# An antibody Fv against a Bacteroidales ACT domain-containing protein

Our target is an ACT domain-containing protein from Bacteroidales.

Target sequence: MDKDILFPRSTDASSLMVACRPQDYSASVIARAVEDCGAHVINLNVLASHTSHGDVQVALRIDRRNPVPAARSLRRFGYEVVEIDAPEADDPYAEQARSRANELLRYLEI

Starting Fv, with heavy chain (HC) and light chain (LC) each numbered sequentially: VH: EVQLVESGGGLVQPGGSLKLSCAASGFILRDNVLHWVRQASGKGLEWVGRILVMGSSTATAYAASMRGRLTISRDDSKNTAFLQMNSLKSDDTAMYYCVIPSEGYGTQWGQGTLVTVSS VL: DIVMTQSPLSLSVTPGEPASISCRSSQSLYFPLGTNDLEWYLQKPGQSPQPLIYLASNRYSGVPDRFSGSGSGTDFTLKIIRVEAEDAGTYYCMQDLQLPYTFGQGTRLEIK

Every structure and binding outcome we discuss is predicted by computation, and none is measured.

## CDR-H3 and the target's helices

We begin with HC G104R, in CDR-H3. The starting design has no reliable modelled pose, so we cannot say what the glycine touches. In terms of predicted binding, the replacement makes the binder superior to the start, and this becomes our baseline, the best design so far. The arginine just grazes target D36, C37 and G38. A positive charge plausibly suits the acidic aspartate there.

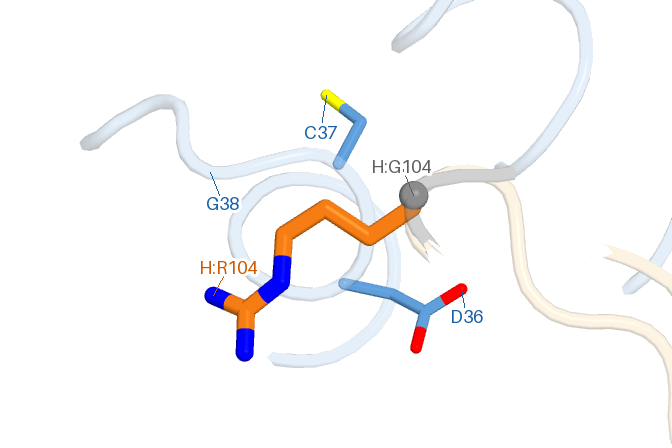
HC G104R near target D36, C37 and G38, with the old binder overlaid on the new pose and, as in all close-ups, the old side chain gray, the new one orange and target residues blue. The close-ups each come from a single predicted structure, whose polar contacts are dashed; the text counts only contacts that most of the models share.

Round 2 changes two neighbours, HC P101F and HC S102T. The proline rests against target R76, and the serine brushes D36 and R76. The pair seems to help predicted binding greatly, and we keep both. The phenylalanine only grazes R76, and the threonine keeps the serine's faint contacts. The contacts do not explain such a gain, and we cannot yet divide the credit.

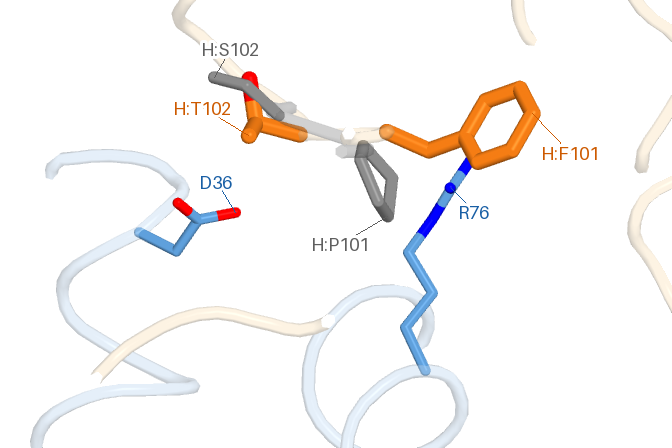
HC P101F and HC S102T with target D36 and R76.

## The arginine-rich helix and its surroundings

Round 3 is LC D37E, in CDR-L1, where the aspartate forms salt bridges with target R72 and R75. This makes for a better binder in the prediction, and it joins the baseline. The glutamate keeps both bridges and also packs against R72, so its extra methylene probably gives a more comfortable reach. Elsewhere, HC R104 gains a hydrogen bond to the backbone of target E35, while HC M54 leaves target Y79.

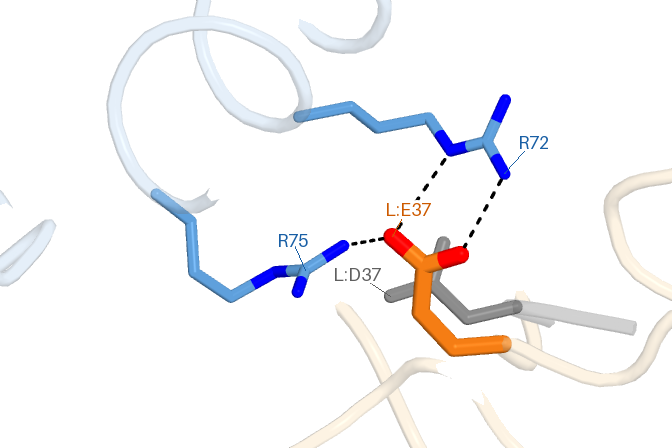
LC D37E with target R72 and R75.

Round 4, HC F101P, restores the proline in CDR-H3. In the current baseline, the phenylalanine packs against target R76. Predicted affinity decreases sharply, and no dependable pose remains, so the phenylalanine stays. This single change shows that it matters, perhaps because its ring can lie along the arginine, or because proline constrains the loop awkwardly.

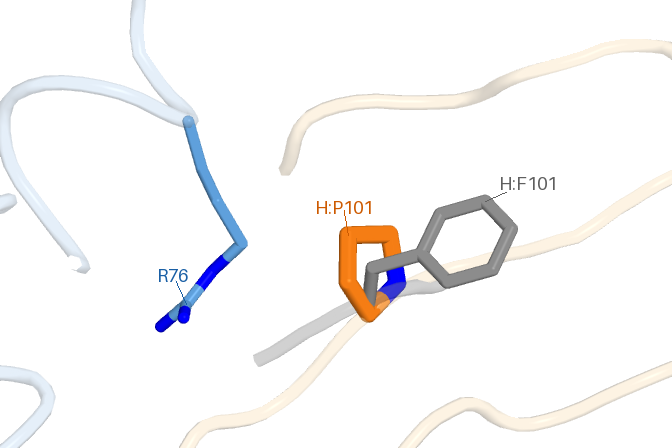
HC F101P with target R76.

In round 5, LC E37K replaces the glutamate that packs on target R72 and pairs with R72 and R75. It strongly destabilizes the modelled complex and is dropped. Again there is no trustworthy pose to inspect. The likely reason is charge: aspartate and glutamate both complement those arginines, whereas lysine would repel them.

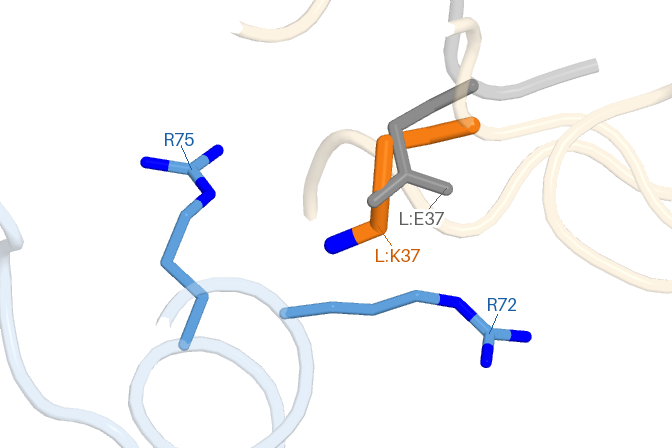
LC E37K with target R72 and R75.

Round 6 is HC N32T, in CDR-H1, where the asparagine lightly touches target D36 and F77. Under this variant, the predicted interaction is essentially unaffected, and the baseline stands. The threonine retains only a faint contact with F77. Exchanging one small, neutral side chain for another apparently matters little at such a loose contact.

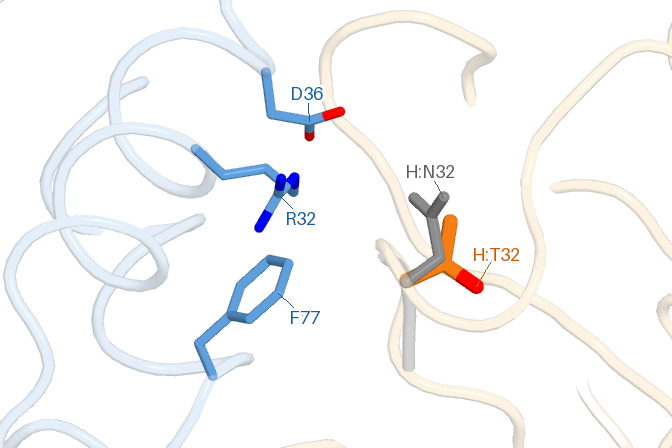
HC N32T with target R32, D36 and F77.

Round 7 combines HC Y105V in CDR-H3 with LC L97F in CDR-L3. The tyrosine has no lasting target contact, and the leucine's backbone hydrogen-bonds to target R75. Together they leave the binder inferior to the baseline in predicted binding, so we keep neither.

The valine also stays clear of the target, while the phenylalanine preserves the backbone bond and reaches target L108. LC E39 and LC D96 gain salt bridges to target R76, but HC E103 loses its packing on target D36. The effect may be indirect, through the shape of CDR-H3.

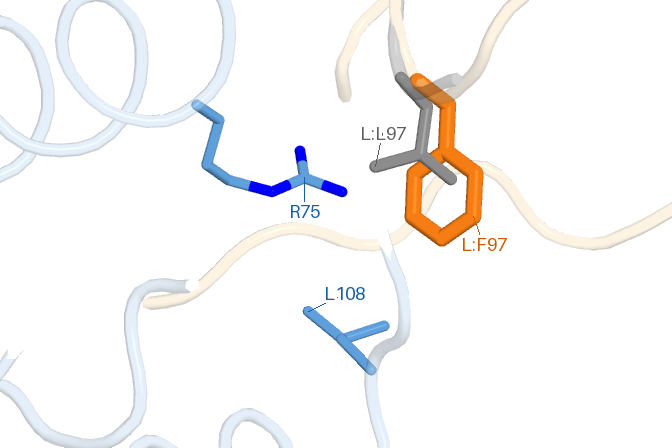
LC L97F with target R75 and L108, the old binder overlaid on the new pose.

## The light-chain loops and the neighbouring heavy chain

Round 8 is LC F31N. This CDR-L1 phenylalanine lies against target V68, A71 and R72. The replacement seems to hurt predicted binding badly and is discarded. The asparagine merely brushes R75, and the loop's contacts shift: LC V-shaped packing aside, LC P32 leaves target I84, and LC L33 trades target P67 and V68 for V81. A small polar group probably cannot cover the greasy surface that the ring does.

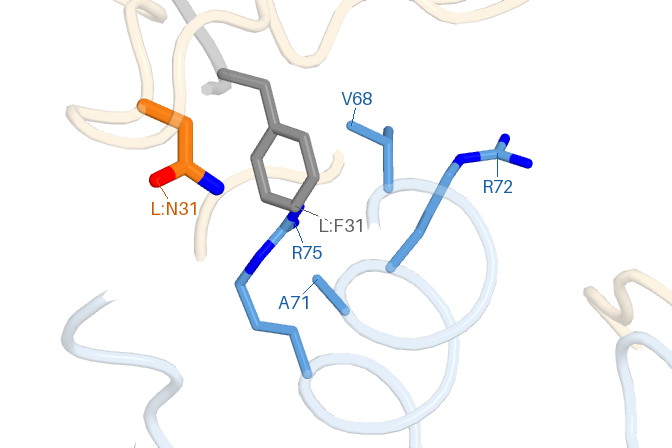
LC F31N with target V68, A71, R72 and R75.

Round 9 pairs LC L33I, in CDR-L1, with LC L97F. The first leucine packs on target P67 and V68, and the second makes the backbone bond to R75. The prediction is a much worse binder, so the baseline holds. That backbone bond survives, but the isoleucine sits on target V81, E83 and I84 instead, and LC F31 loses V68, A71 and R72. Branching nearer the backbone may displace the loop, though this round cannot separate the two replacements.

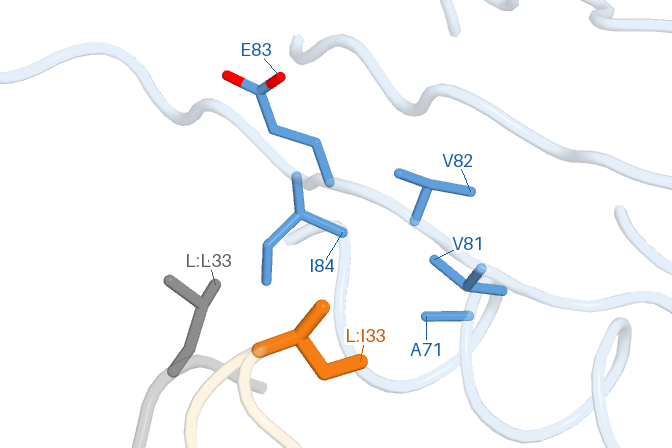
LC L33I with target A71, V81, V82, E83 and I84, the old binder overlaid on the new pose.

Round 10 introduces HC D31G in CDR-H1 and LC Y101G in CDR-L3. The aspartate packs against target R32, and the tyrosine skims R75 and R76. Computed affinity falls steeply, and both are set aside. HC G31 only grazes target R32 and F77, and LC G101 has no persistent contact. HC G55 also loses its backbone bond to target D24, and LC D96 switches its salt bridge from target R72 to R76. Two glycines could both remove packing and loosen the loops.

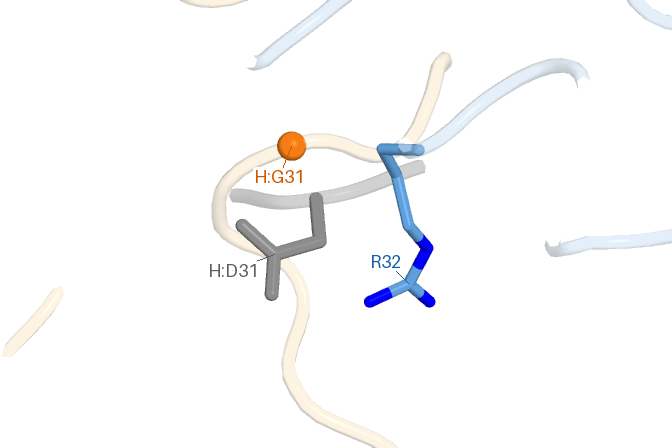
HC D31G with target R32.

Round 11 tries LC L33F with LC T35A, both in CDR-L1. The leucine rests on target P67 and V68, and the threonine brushes V68. The pair destabilizes the predicted complex and is not kept. The phenylalanine holds the leucine's contacts and adds target I84, D85 and A86, while the alanine still brushes V68. However, LC E37 loses its salt bridge to target R75, a cost that the wider contact may not repay.

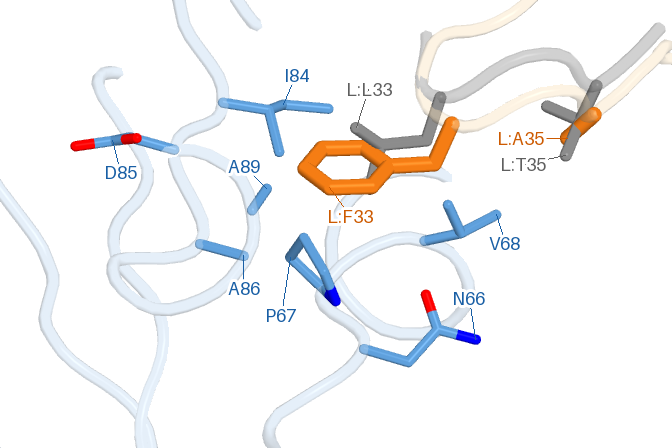
LC L33F and LC T35A with target N66, P67, V68, I84, D85, A86 and A89.

## Around target D36 and R75

Round 12 combines HC S56Y in CDR-H2 with HC R104T in CDR-H3. The serine barely reaches target Q23. The arginine hydrogen-bonds to the backbone of target E35, packs on D36, and shares a backbone-to-backbone bond with D36. Under this variant, the modelled interaction is strongly disfavoured, so we keep the baseline.

The tyrosine gains a backbone bond with Q23, but the threonine only skims D36 and C37. HC E103 loses its packing on target D36, and LC E37 its bridge to target R75. Losing the arginine is a plausible cause, though it is not isolated here.

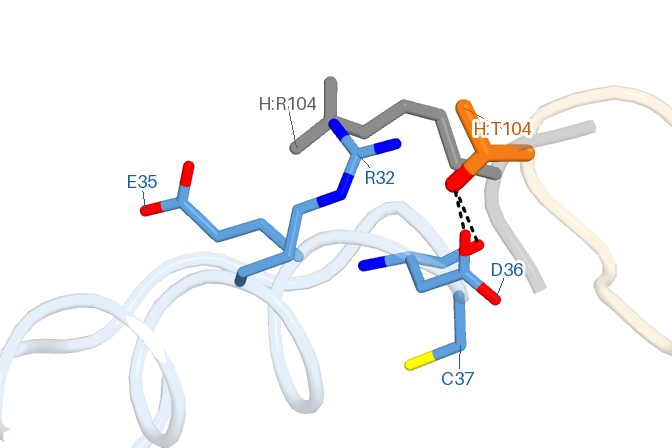
HC R104T with target R32, E35, D36 and C37, the old binder overlaid on the new pose.

Round 13 makes HC R104I alone, replacing that same arginine on target E35 and D36. In predicted binding, the result is far inferior to the baseline, and the arginine stays. The isoleucine packs on C37 without the hydrogen bonds. HC E103 loses its backbone bond and packing with target D36, and the bridge from LC E37 to target R75 disappears. Taking glycine, threonine and isoleucine together, we infer that this site favours a long, positive hydrogen-bond donor.

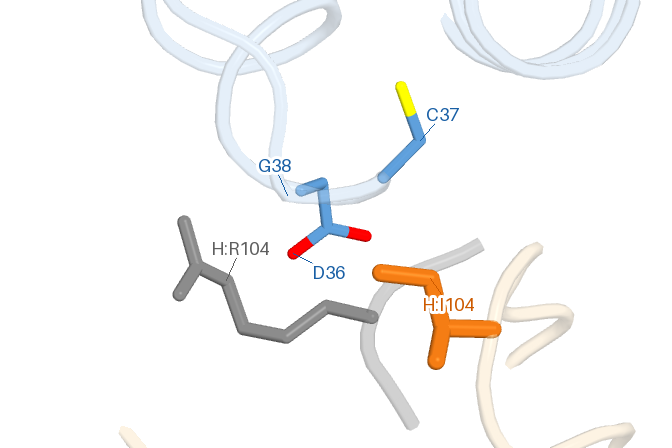
HC R104I with target D36, C37 and G38, the old binder overlaid on the new pose.

Round 14 takes LC L97F by itself, at the leucine whose backbone bonds to target R75. It seems binding-neutral in the prediction and is not adopted. The bond persists, as we might expect of a backbone contact, although LC E37 loses its bridge to R75. This suggests that the losses in rounds 7 and 9 come from HC Y105V and LC L33I, alone or in combination with this replacement.

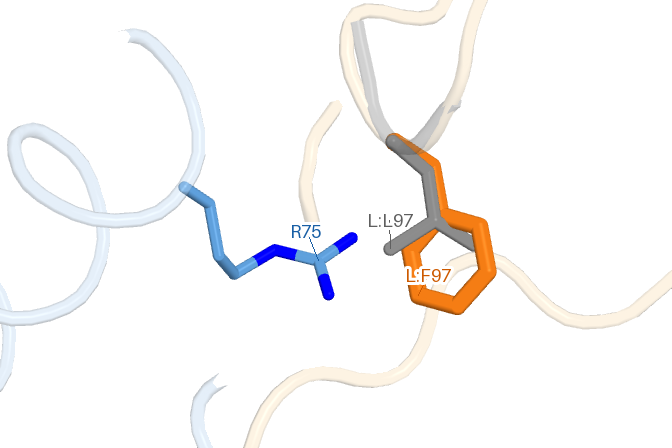
LC L97F with target R75.

## CDR-H1, CDR-H2 and their light-chain partners

Round 15 pairs HC N32E with LC E39Y, in CDR-L1. The asparagine lightly touches target D36 and F77, and the glutamate forms a salt bridge with R72. They make for a much worse predicted binder, and both are dropped. The new glutamate puts a negative charge beside D36, while the tyrosine offers R72 only a hydrogen bond. HC F101 also loses target R76, and HC R104 its bond to target E35. Both replacements plausibly spoil the charge match, and we cannot apportion the damage.

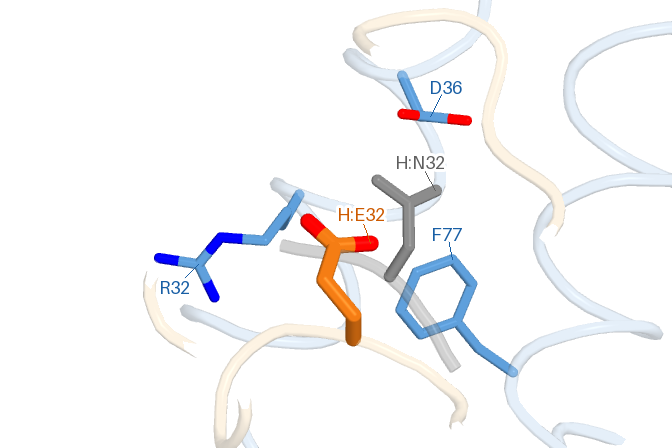
HC N32E with target R32, D36 and F77.

Round 16 brings HC D31H in CDR-H1 and LC P32V in CDR-L1. The aspartate packs on target R32, and the proline on target I84. Predicted affinity increases over the baseline, and both are carried forward. Histidine and valine keep those same partners, while contact with target V68 passes from LC F31 to LC T35. These modest shifts do not explain the gain, and neither replacement can claim it alone.

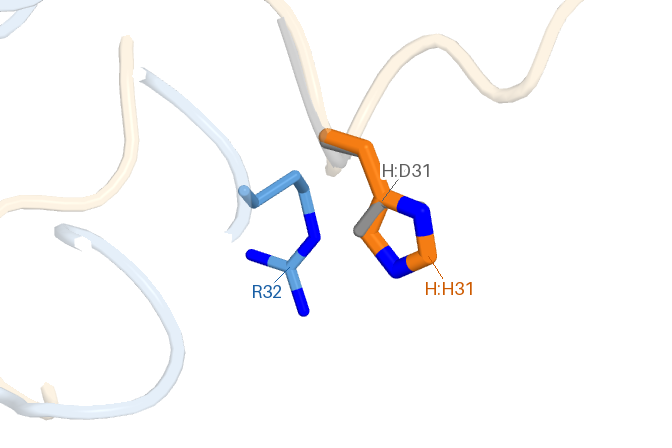
HC D31H with target R32.

Round 17 combines HC L52W in CDR-H2 with LC Q98Y in CDR-L3. The leucine packs on target F77, and the glutamine has no steady partner on the target. The pair leaves the modelled complex about as stable as before, so the baseline stays. The tryptophan keeps the packing and hydrogen-bonds to the backbone of F77, while the tyrosine grazes R75. HC R50 also gains a bond to the backbone of target R76. Here, added contacts bring no clear predicted benefit.

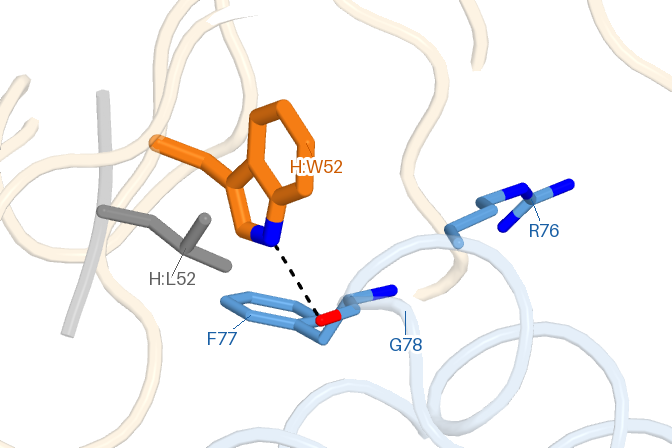
HC L52W with target R76, F77 and G78.

## What this target wants

The best design is the baseline from round 16, carrying HC D31H, P101F, S102T and G104R, with LC P32V and D37E. It has a confidently modelled interface and is predicted to bind far better than the start.

Its sequence is: VH: EVQLVESGGGLVQPGGSLKLSCAASGFILRHNVLHWVRQASGKGLEWVGRILVMGSSTATAYAASMRGRLTISRDDSKNTAFLQMNSLKSDDTAMYYCVIFTERYGTQWGQGTLVTVSS VL: DIVMTQSPLSLSVTPGEPASISCRSSQSLYFVLGTNELEWYLQKPGQSPQPLIYLASNRYSGVPDRFSGSGSGTDFTLKIIRVEAEDAGTYYCMQDLQLPYTFGQGTRLEIK

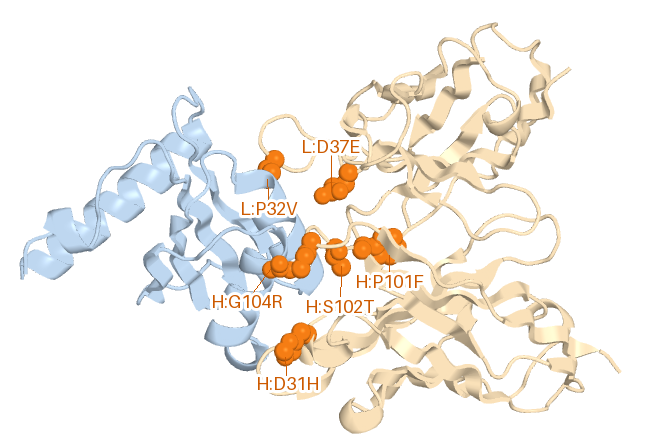
The whole final complex, with the target pale blue, the binder pale orange and side chains that differ from the start as orange spheres.

The predictions favour acidic side chains facing the target's arginines. LC E37 pairs with target R72 and R75, LC E39 and LC D96 with R72, and HC E103 with R72 and R76. HC F101 adds an aromatic ring against R76. Beside target E35 and D36 the preferred charge reverses, and arginine does best among the residues tried at HC 104.

They also favour a well-fitted hydrophobic CDR-L1, with LC F31 on target A71, R72, R75 and V81, LC V32 on target I84, and LC L33 on target P67, V68 and I84. On the heavy-chain side, HC H31 rests on target R32, HC V33 and HC L52 cover target F77, and HC M54 and HC G55 meet target D24.

The predictions argue against lysine at LC 37, proline at HC 101, asparagine at LC 31 and isoleucine at HC 104. With less certainty, because these changes come in pairs, they discourage an acid at HC 32, losing the acid at LC 39, reshaping LC 33, shrinking HC 105, and glycines at HC 31 and LC 101. Extra contacts alone do not ensure better predicted binding, especially when the established charge pairs and packing give way.